Q: The target is a DUF4258 domain-containing protein from Propionibacteriales, possibly just one domain of it: MGPAIYLGLVIADPSVVAKLHEKHTITLEQVREAIQWPAKARTAEETHPEHGWRVVAIGTAACGDTVLATLLPVPTWAGTAADTWVVLTARWVR

The starting nanobody, numbered sequentially along its chain, is: QVQLQESGGGLVQAGGSLRLSCAASGNISSNDAMGWYRQAPGKEREFVAGIIVLDFTYYADSVKGRFTISRDNAKNTVYLQMNSLKPEDTAVYYCAVILIGRSSGSGEPAYWGQGTQVTVSS

Structure prediction before any mutation:
Amino acid sequence: MGPAIYLGLVIADPSVVAKLHEKHTITLEQVREAIQWPAKARTAEETHPEHGWRVVAIGTAACGDTVLATLLPVPTWAGTAADTWVVLTARWVR
Amino acid sequence: QVQLQESGGGLVQAGGSLRLSCAASGNISSNDAMGWYRQAPGKEREFVAGIIVLDFTYYADSVKGRFTISRDNAKNTVYLQMNSLKPEDTAVYYCAVILIGRSSGSGEPAYWGQGTQVTVSS
Repeated sequence: MGPAIYLGLVIADPSVVAKLHEKHTITLEQVREAIQWPAKARTAEETHPEHGWRVVAIGTAACGDTVLATLLPVPTWAGTAADTWVVLTARWVR
Repeated sequence: QVQLQESGGGLVQAGGSLRLSCAASGNISSNDAMGWYRQAPGKEREFVAGIIVLDFTYYADSVKGRFTISRDNAKNTVYLQMNSLKPEDTAVYYCAVILIGRSSGSGEPAYWGQGTQVTVSS
């Protein structure tokens, strides 16, 4: 088991936000509710054979439904806060 | 093993534009981050711009609105479009790769290019 993953700040590119809304009817705020601290998301590391290392997180949004998200850590560039993660994709489970 | 080759540097008048390219070869994943750093004489190397995947970009405050980073994963190439150049942009510009992985917490580049000189005259 690797070190604990801390989802301190969850962000997404505007194009990803649009796709989440259009394809999955999910907002970035709902993803944050489910997986961004202080939410108690469960996380796992995985290595995709084509795309490389990433994190999968599962948590519950305020509406009571479950979110599954895939994330990458953001390097600490130009004052980017530590423990910042970018959403690659997210969806409702069930 | 990753090798990085910068190109596109040169001499330009203040207010002008340059486009830097960085061709990457070797074992890079689409999830690995790429970026540009610069170092002026007598100064520390500083972050300029970074990109994760195709769309997620970050910029130093000094270049926001003037510089644009982009990435073409099909060619394993990252670009830096530099507009409205100022004499203070004069530096050697380095391309870098940050390997994204569970054991790396620092966000420091793992690989560097040799650098390309950008000189902006007033």

A: Every structure and outcome here is computed, and none has been confirmed by experiment.

Q: Is the Y59Q mutant predicted to retain less affinity than the starting design?

A: No, about the same, so Tyr59 stays. This CDR2 residue only grazes the target's Ala78, and glutamine makes no lasting contact, suggesting the position contributes little.

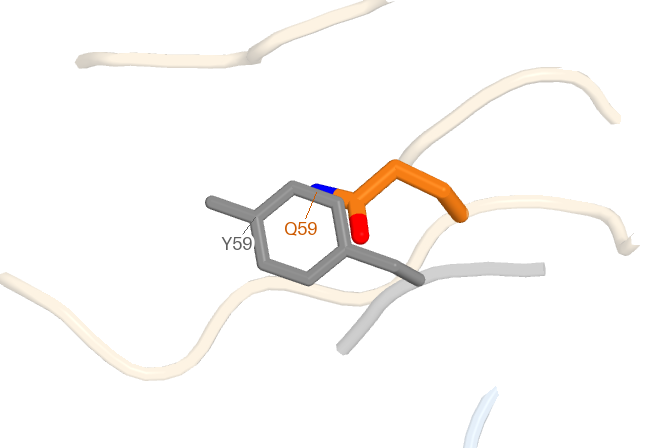
Y59Q, with the old side chain gray and the new one orange; target residues, blue in later close-ups, are too distant to draw. In every panel, a dashed line is a polar contact in that particular model; some don't hold up in repeat predictions, and the text doesn't count them.

Q: I need a binder at least as good as the start. Does F56M+S103G clear that bar?

A: Yes, it is predicted to far surpass it, and both swaps carry forward. In CDR2, flexible Met56 keeps the target's Asp13 and Val86 but gives up the ring's contacts with Ile11 and Ala12. Neither residue at CDR3 position 103 makes steady contact. The contacts don't explain the gain, and neither swap can take sole credit.

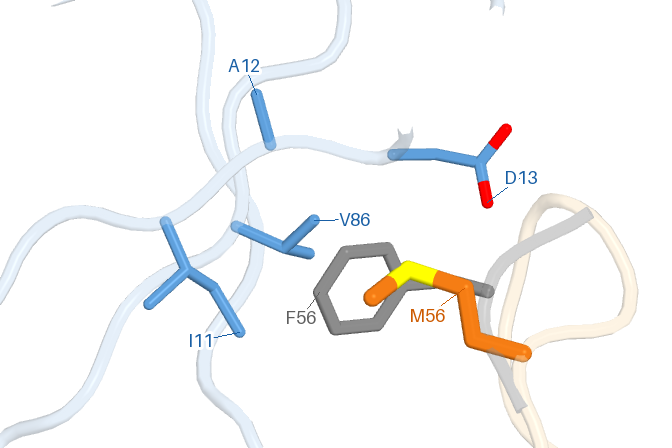
F56M beside the target's Ile11, Ala12, Asp13 and Val86.

Q: How should S29L rank against the best design so far?

A: Below it in predicted binding. In CDR1, Ser29 brushes the target's His51, whereas leucine rests on Gly52. The binder's Ser30 and Asn31 gain contacts with His51 while its Ile100 leaves the target's Trp53, so there is no clear cause.

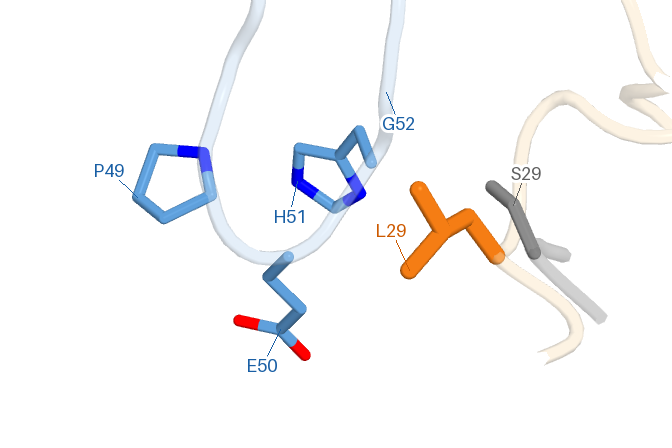
S29L near the target's Pro49, Glu50, His51 and Gly52.

Q: Does L54F lose predicted affinity?

A: No, it gains a great deal and is kept. CDR2's Leu54 lies against the target's Asp13 and Val16. Phenylalanine also reaches Leu88, taking that contact over from the binder's Val53. The larger ring probably covers this hydrophobic patch between helix and strand more fully.

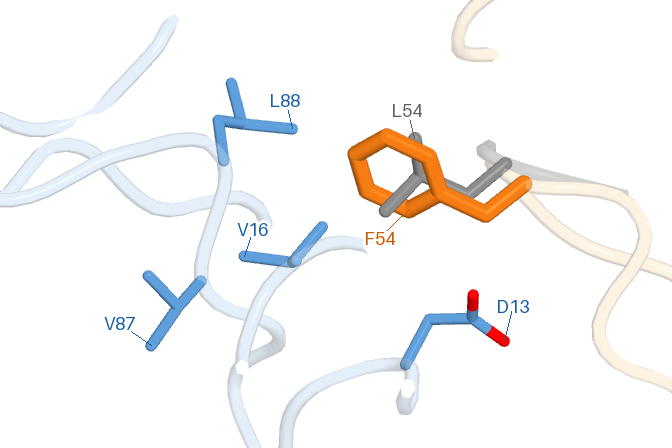
L54F with the target's Asp13, Val16, Val87 and Leu88.

Q: Does I52V at least match the best design so far?

A: No, it is predicted to fall short. Ile52 in CDR2 spans the target's Val74, Pro75 and Trp77. Valine, one carbon smaller, loses Val74, so this nonpolar loop seems to need the extra reach.

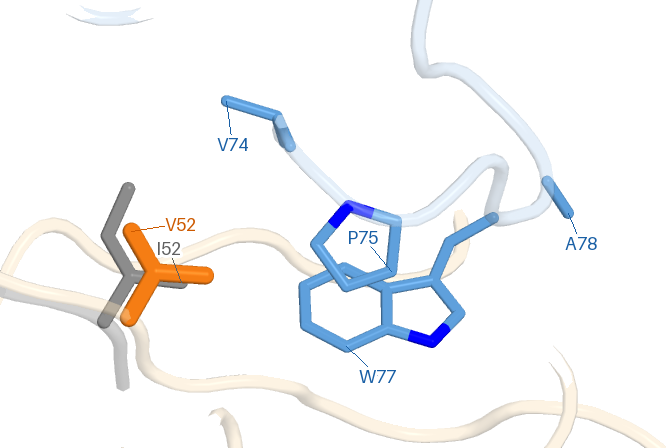
I52V against the target's Val74, Pro75, Trp77 and Ala78.

Q: Where does I51T rank?

A: About level in predicted binding, and Ile51 stays. Both residues at this CDR2 position only skim the target's Trp77, which may be why a smaller, polar side chain is tolerated.

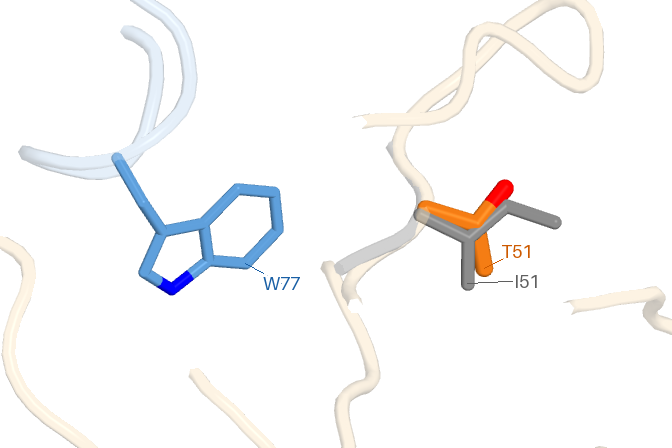
I51T near the target's Trp77.

Q: Is F54N+Y58F expected to retain less affinity?

A: No, about the same, and the pair is not adopted. Asn54 keeps the target's Asp13 but loses Val16 and Leu88. Phe58, also in CDR2, stays on Trp77 and trades Ala78 for Val74. The binder's Ile52, Val53 and Met56 pick up Val86, Leu88 and Ala12 respectively, which may offset losing the ring at 54.

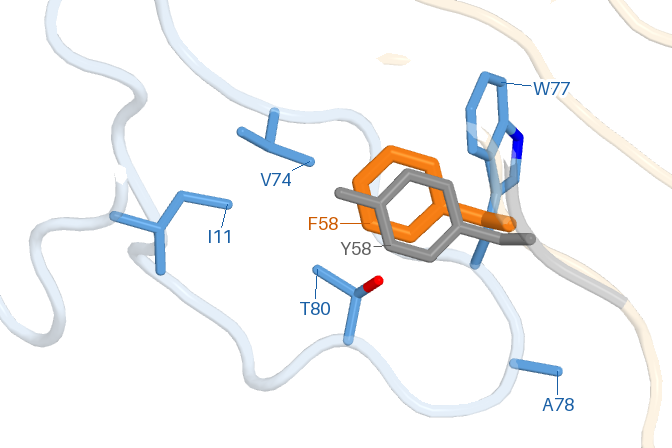
Y58F among the target's Ile11, Val74, Trp77, Ala78 and Thr80.

Q: Does G101S meet the bar set by the best design so far?

A: Yes, it is predicted to surpass it and carries forward. CDR3's Gly101 has only glancing contact with the target's Trp53 and Pro73, while Ser101 forms a backbone-to-backbone hydrogen bond with Trp53. Serine is less flexible and may hold the loop in a shape that allows this bond. The binder's Ile100 also gains the target's Pro75.

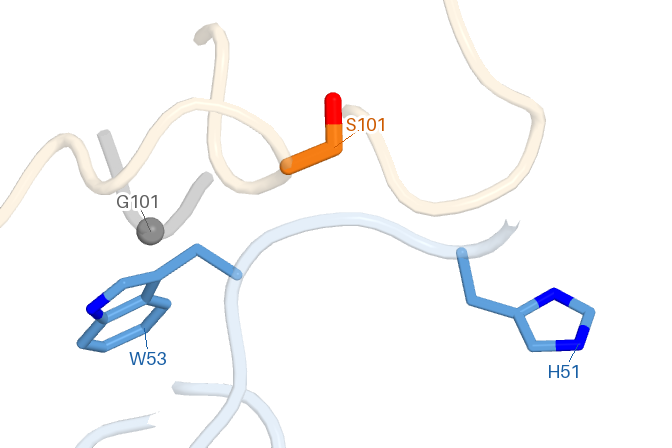
G101S by the target's His51 and Trp53, with the old binder laid onto the new pose.

Q: How should I rank I51Y+G103M?

A: Far lower in predicted binding. Tyr51 still only skims the target's Trp77, and Met103 reaches Pro73, which glycine does not. However, the binder's Val53 loses the target's Val86 and Leu88, and its Tyr58 loses Val74. The added bulk may displace CDR2, though either swap could be responsible.

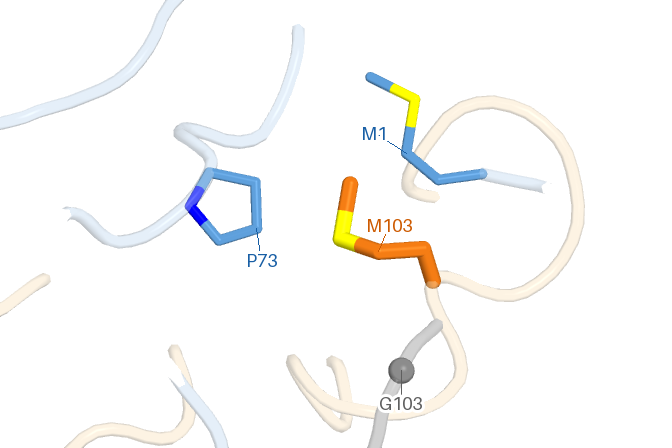
G103M near the target's Met1 and Pro73, with the old binder laid onto the new pose.

Q: Does A33W give up predicted affinity?

A: Yes, a great deal. CDR1's small Ala33 sits against the target's Trp77. Tryptophan adds Pro73, Val74 and Pro75, but the binder's Val53, Met56 and Ile98 each lose a contact. The large ring probably crowds a site that already fits closely.

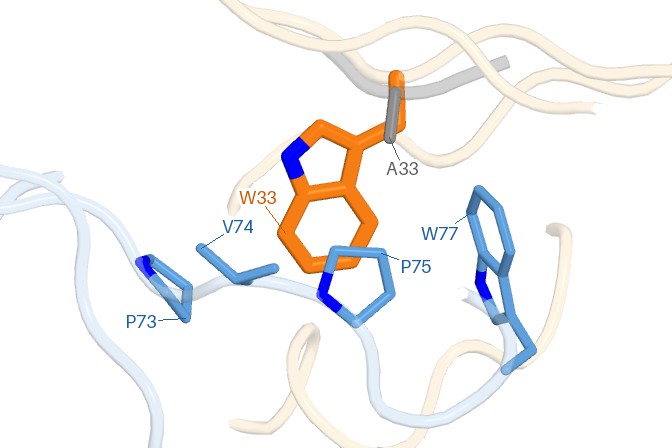
A33W against the target's Pro73, Val74, Pro75 and Trp77.

Q: Is I100V+S101G at least as good as the best design so far?

A: No, its predicted binding is weaker. In CDR3, valine keeps the target's Pro73 and gains Trp53, but loses isoleucine's contacts with Leu72 and Pro75. Gly101 gives up the backbone bond to Trp53. Since this undoes a helpful swap, valine's own effect is unclear.

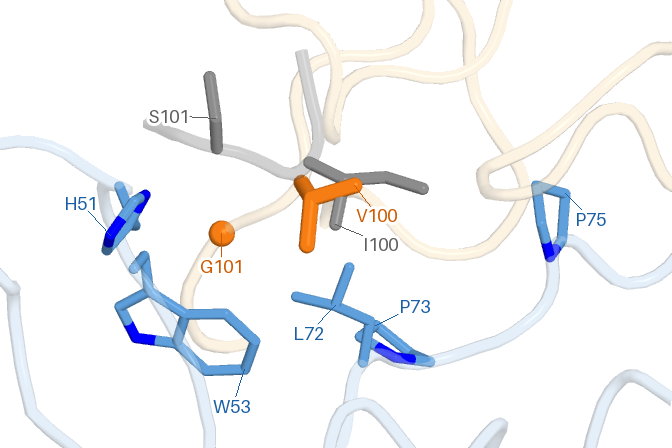
I100V+S101G with the target's His51, Trp53, Leu72, Pro73 and Pro75.

Q: Where does F54L place?

A: Lower in predicted binding. Leucine keeps the target's Asp13 and Val16 but loses Leu88, and the binder's Val53 slips off the target's Val86. This again suggests that the ring covers the patch better than leucine does.

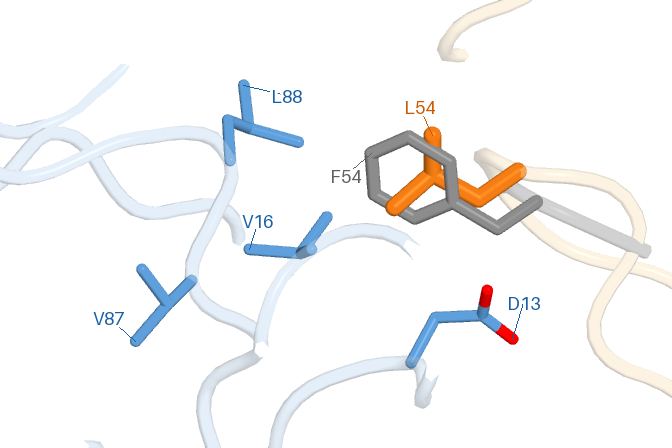
F54L beside the target's Asp13, Val16, Val87 and Leu88.

Q: Is I100L predicted to hold less affinity?

A: Yes, less. Of the target's Leu72, Pro73 and Pro75, leucine keeps only Pro73. The two side chains are the same size and similarly hydrophobic, so isoleucine's branching next to the backbone probably makes the better fit.

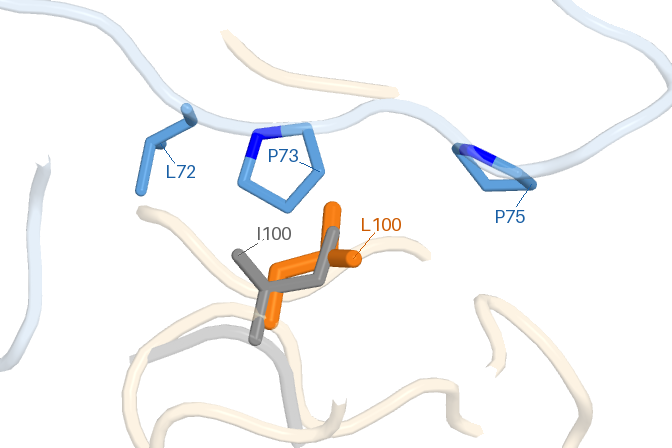
I100L against the target's Leu72, Pro73 and Pro75.

Q: Does F54Y+I98E come up to the best design so far?

A: No, it is expected to fall short. Tyr54 keeps phenylalanine's contacts and adds the target's Val86. In CDR3, Glu98 touches Pro75 and Trp77 as isoleucine does, and hydrogen-bonds to Trp77. Meanwhile the binder's Tyr37 loses its bond to that tryptophan, and Tyr58 pulls away from it. Burying a charge there may be costly, but the tyrosine swap could also contribute.

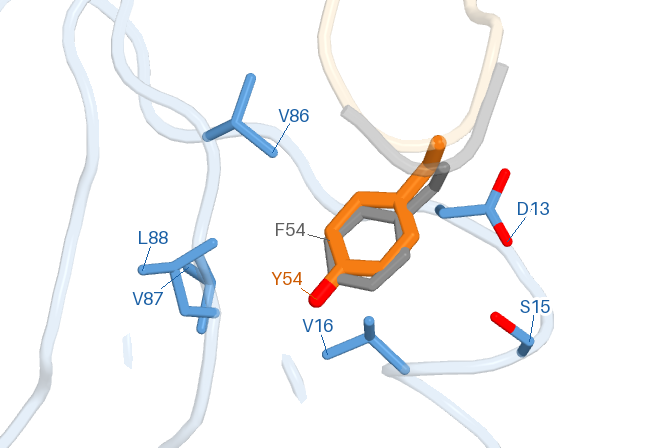
F54Y with the target's Asp13, Ser15, Val16, Val86, Val87 and Leu88.

Q: What rank does G50A+I100K earn?

A: A far lower one in the predictions. CDR2's Ala50 presses on the target's Trp77, which glycine only brushes, and the binder's Tyr37 and Ile52 lose their hold on it. Lys100 leaves the target's Leu72, Pro73 and Pro75 for Trp53. Crowding at the tryptophan and a charge beside a nonpolar surface are both plausible causes.

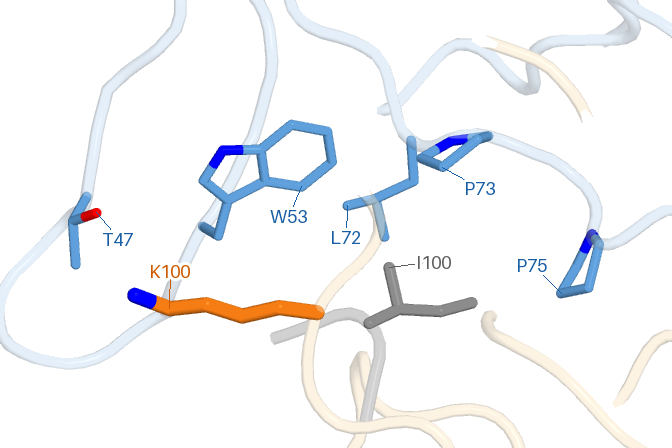
I100K near the target's Thr47, Trp53, Leu72, Pro73 and Pro75.

Q: Does Y59A+G103I retain less predicted affinity?

A: Yes, less. Ala59 loses tyrosine's faint contact with the target's Ala78, and Ile103 reaches Pro73. The binder's Phe47, Val53 and Met56 lose the target's Ala78, Leu88 and Ile11 respectively. Glutamine is tolerated at 59, so bulk at 103 is the likelier cause, though it is never tested alone.

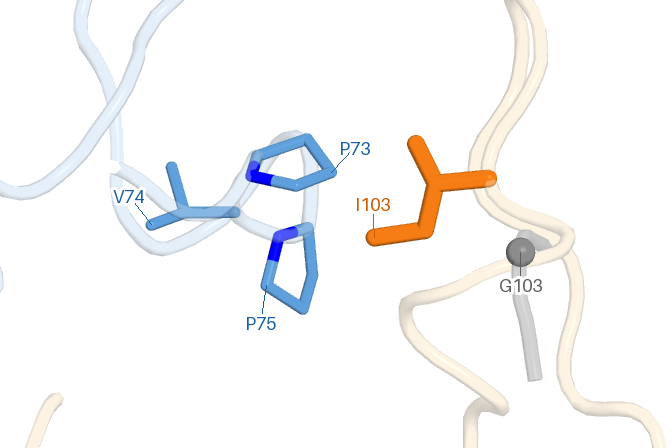
G103I by the target's Pro73, Val74 and Pro75, with the old binder laid onto the new pose.

Q: Which design is best overall?

A: The one carrying L54F+F56M+G101S+S103G, which has a confidently modelled interface and is predicted to bind far better than the start. Its sequence is: QVQLQESGGGLVQAGGSLRLSCAASGNISSNDAMGWYRQAPGKEREFVAGIIVFDMTYYADSVKGRFTISRDNAKNTVYLQMNSLKPEDTAVYYCAVILISRGSGSGEPAYWGQGTQVTVSS

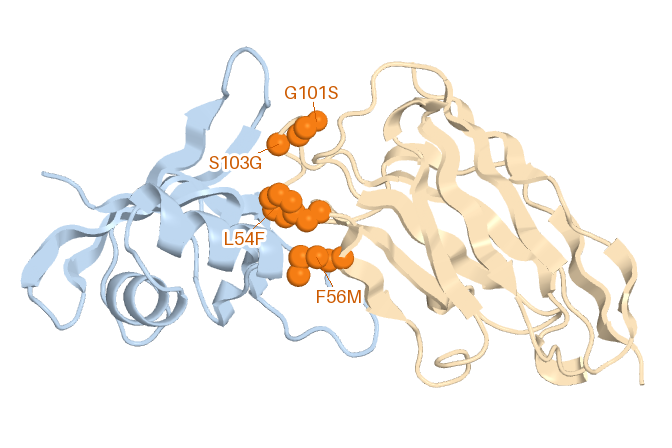
The final complex, with the target pale blue, the binder pale orange and the changed side chains as orange spheres.

Q: What does this target want from a binder?

A: The predictions favor a close, mostly nonpolar fit around the target's Trp77. The binder surrounds it with Ala33, Phe47, Ile52, Tyr58 and Ile98, while framework Tyr37 supplies a hydrogen bond. Position 33 does better small, and 52 with isoleucine's full length.

On the neighboring patch, the binder's Val53, Phe54 and Met56 cover the target's Ile11, Asp13, Val16, Val86 and Leu88. Phenylalanine beats leucine at 54, although asparagine holds level when paired with Y58F. In CDR3, the predictions favor Ile100 against the target's Leu72, Pro73 and Pro75, and Ser101 for its backbone bond to Trp53. The binder's Asn31 adds a hydrogen bond to the backbone of the target's His51.

Binder positions 51 and 59 tolerate threonine and glutamine respectively. The predictions disfavor tryptophan at 33, valine at 52, and leucine at 29 or 100. On the weaker evidence of paired swaps, they also discourage charge at 98 or 100 and anything larger than glycine at 50 or 103.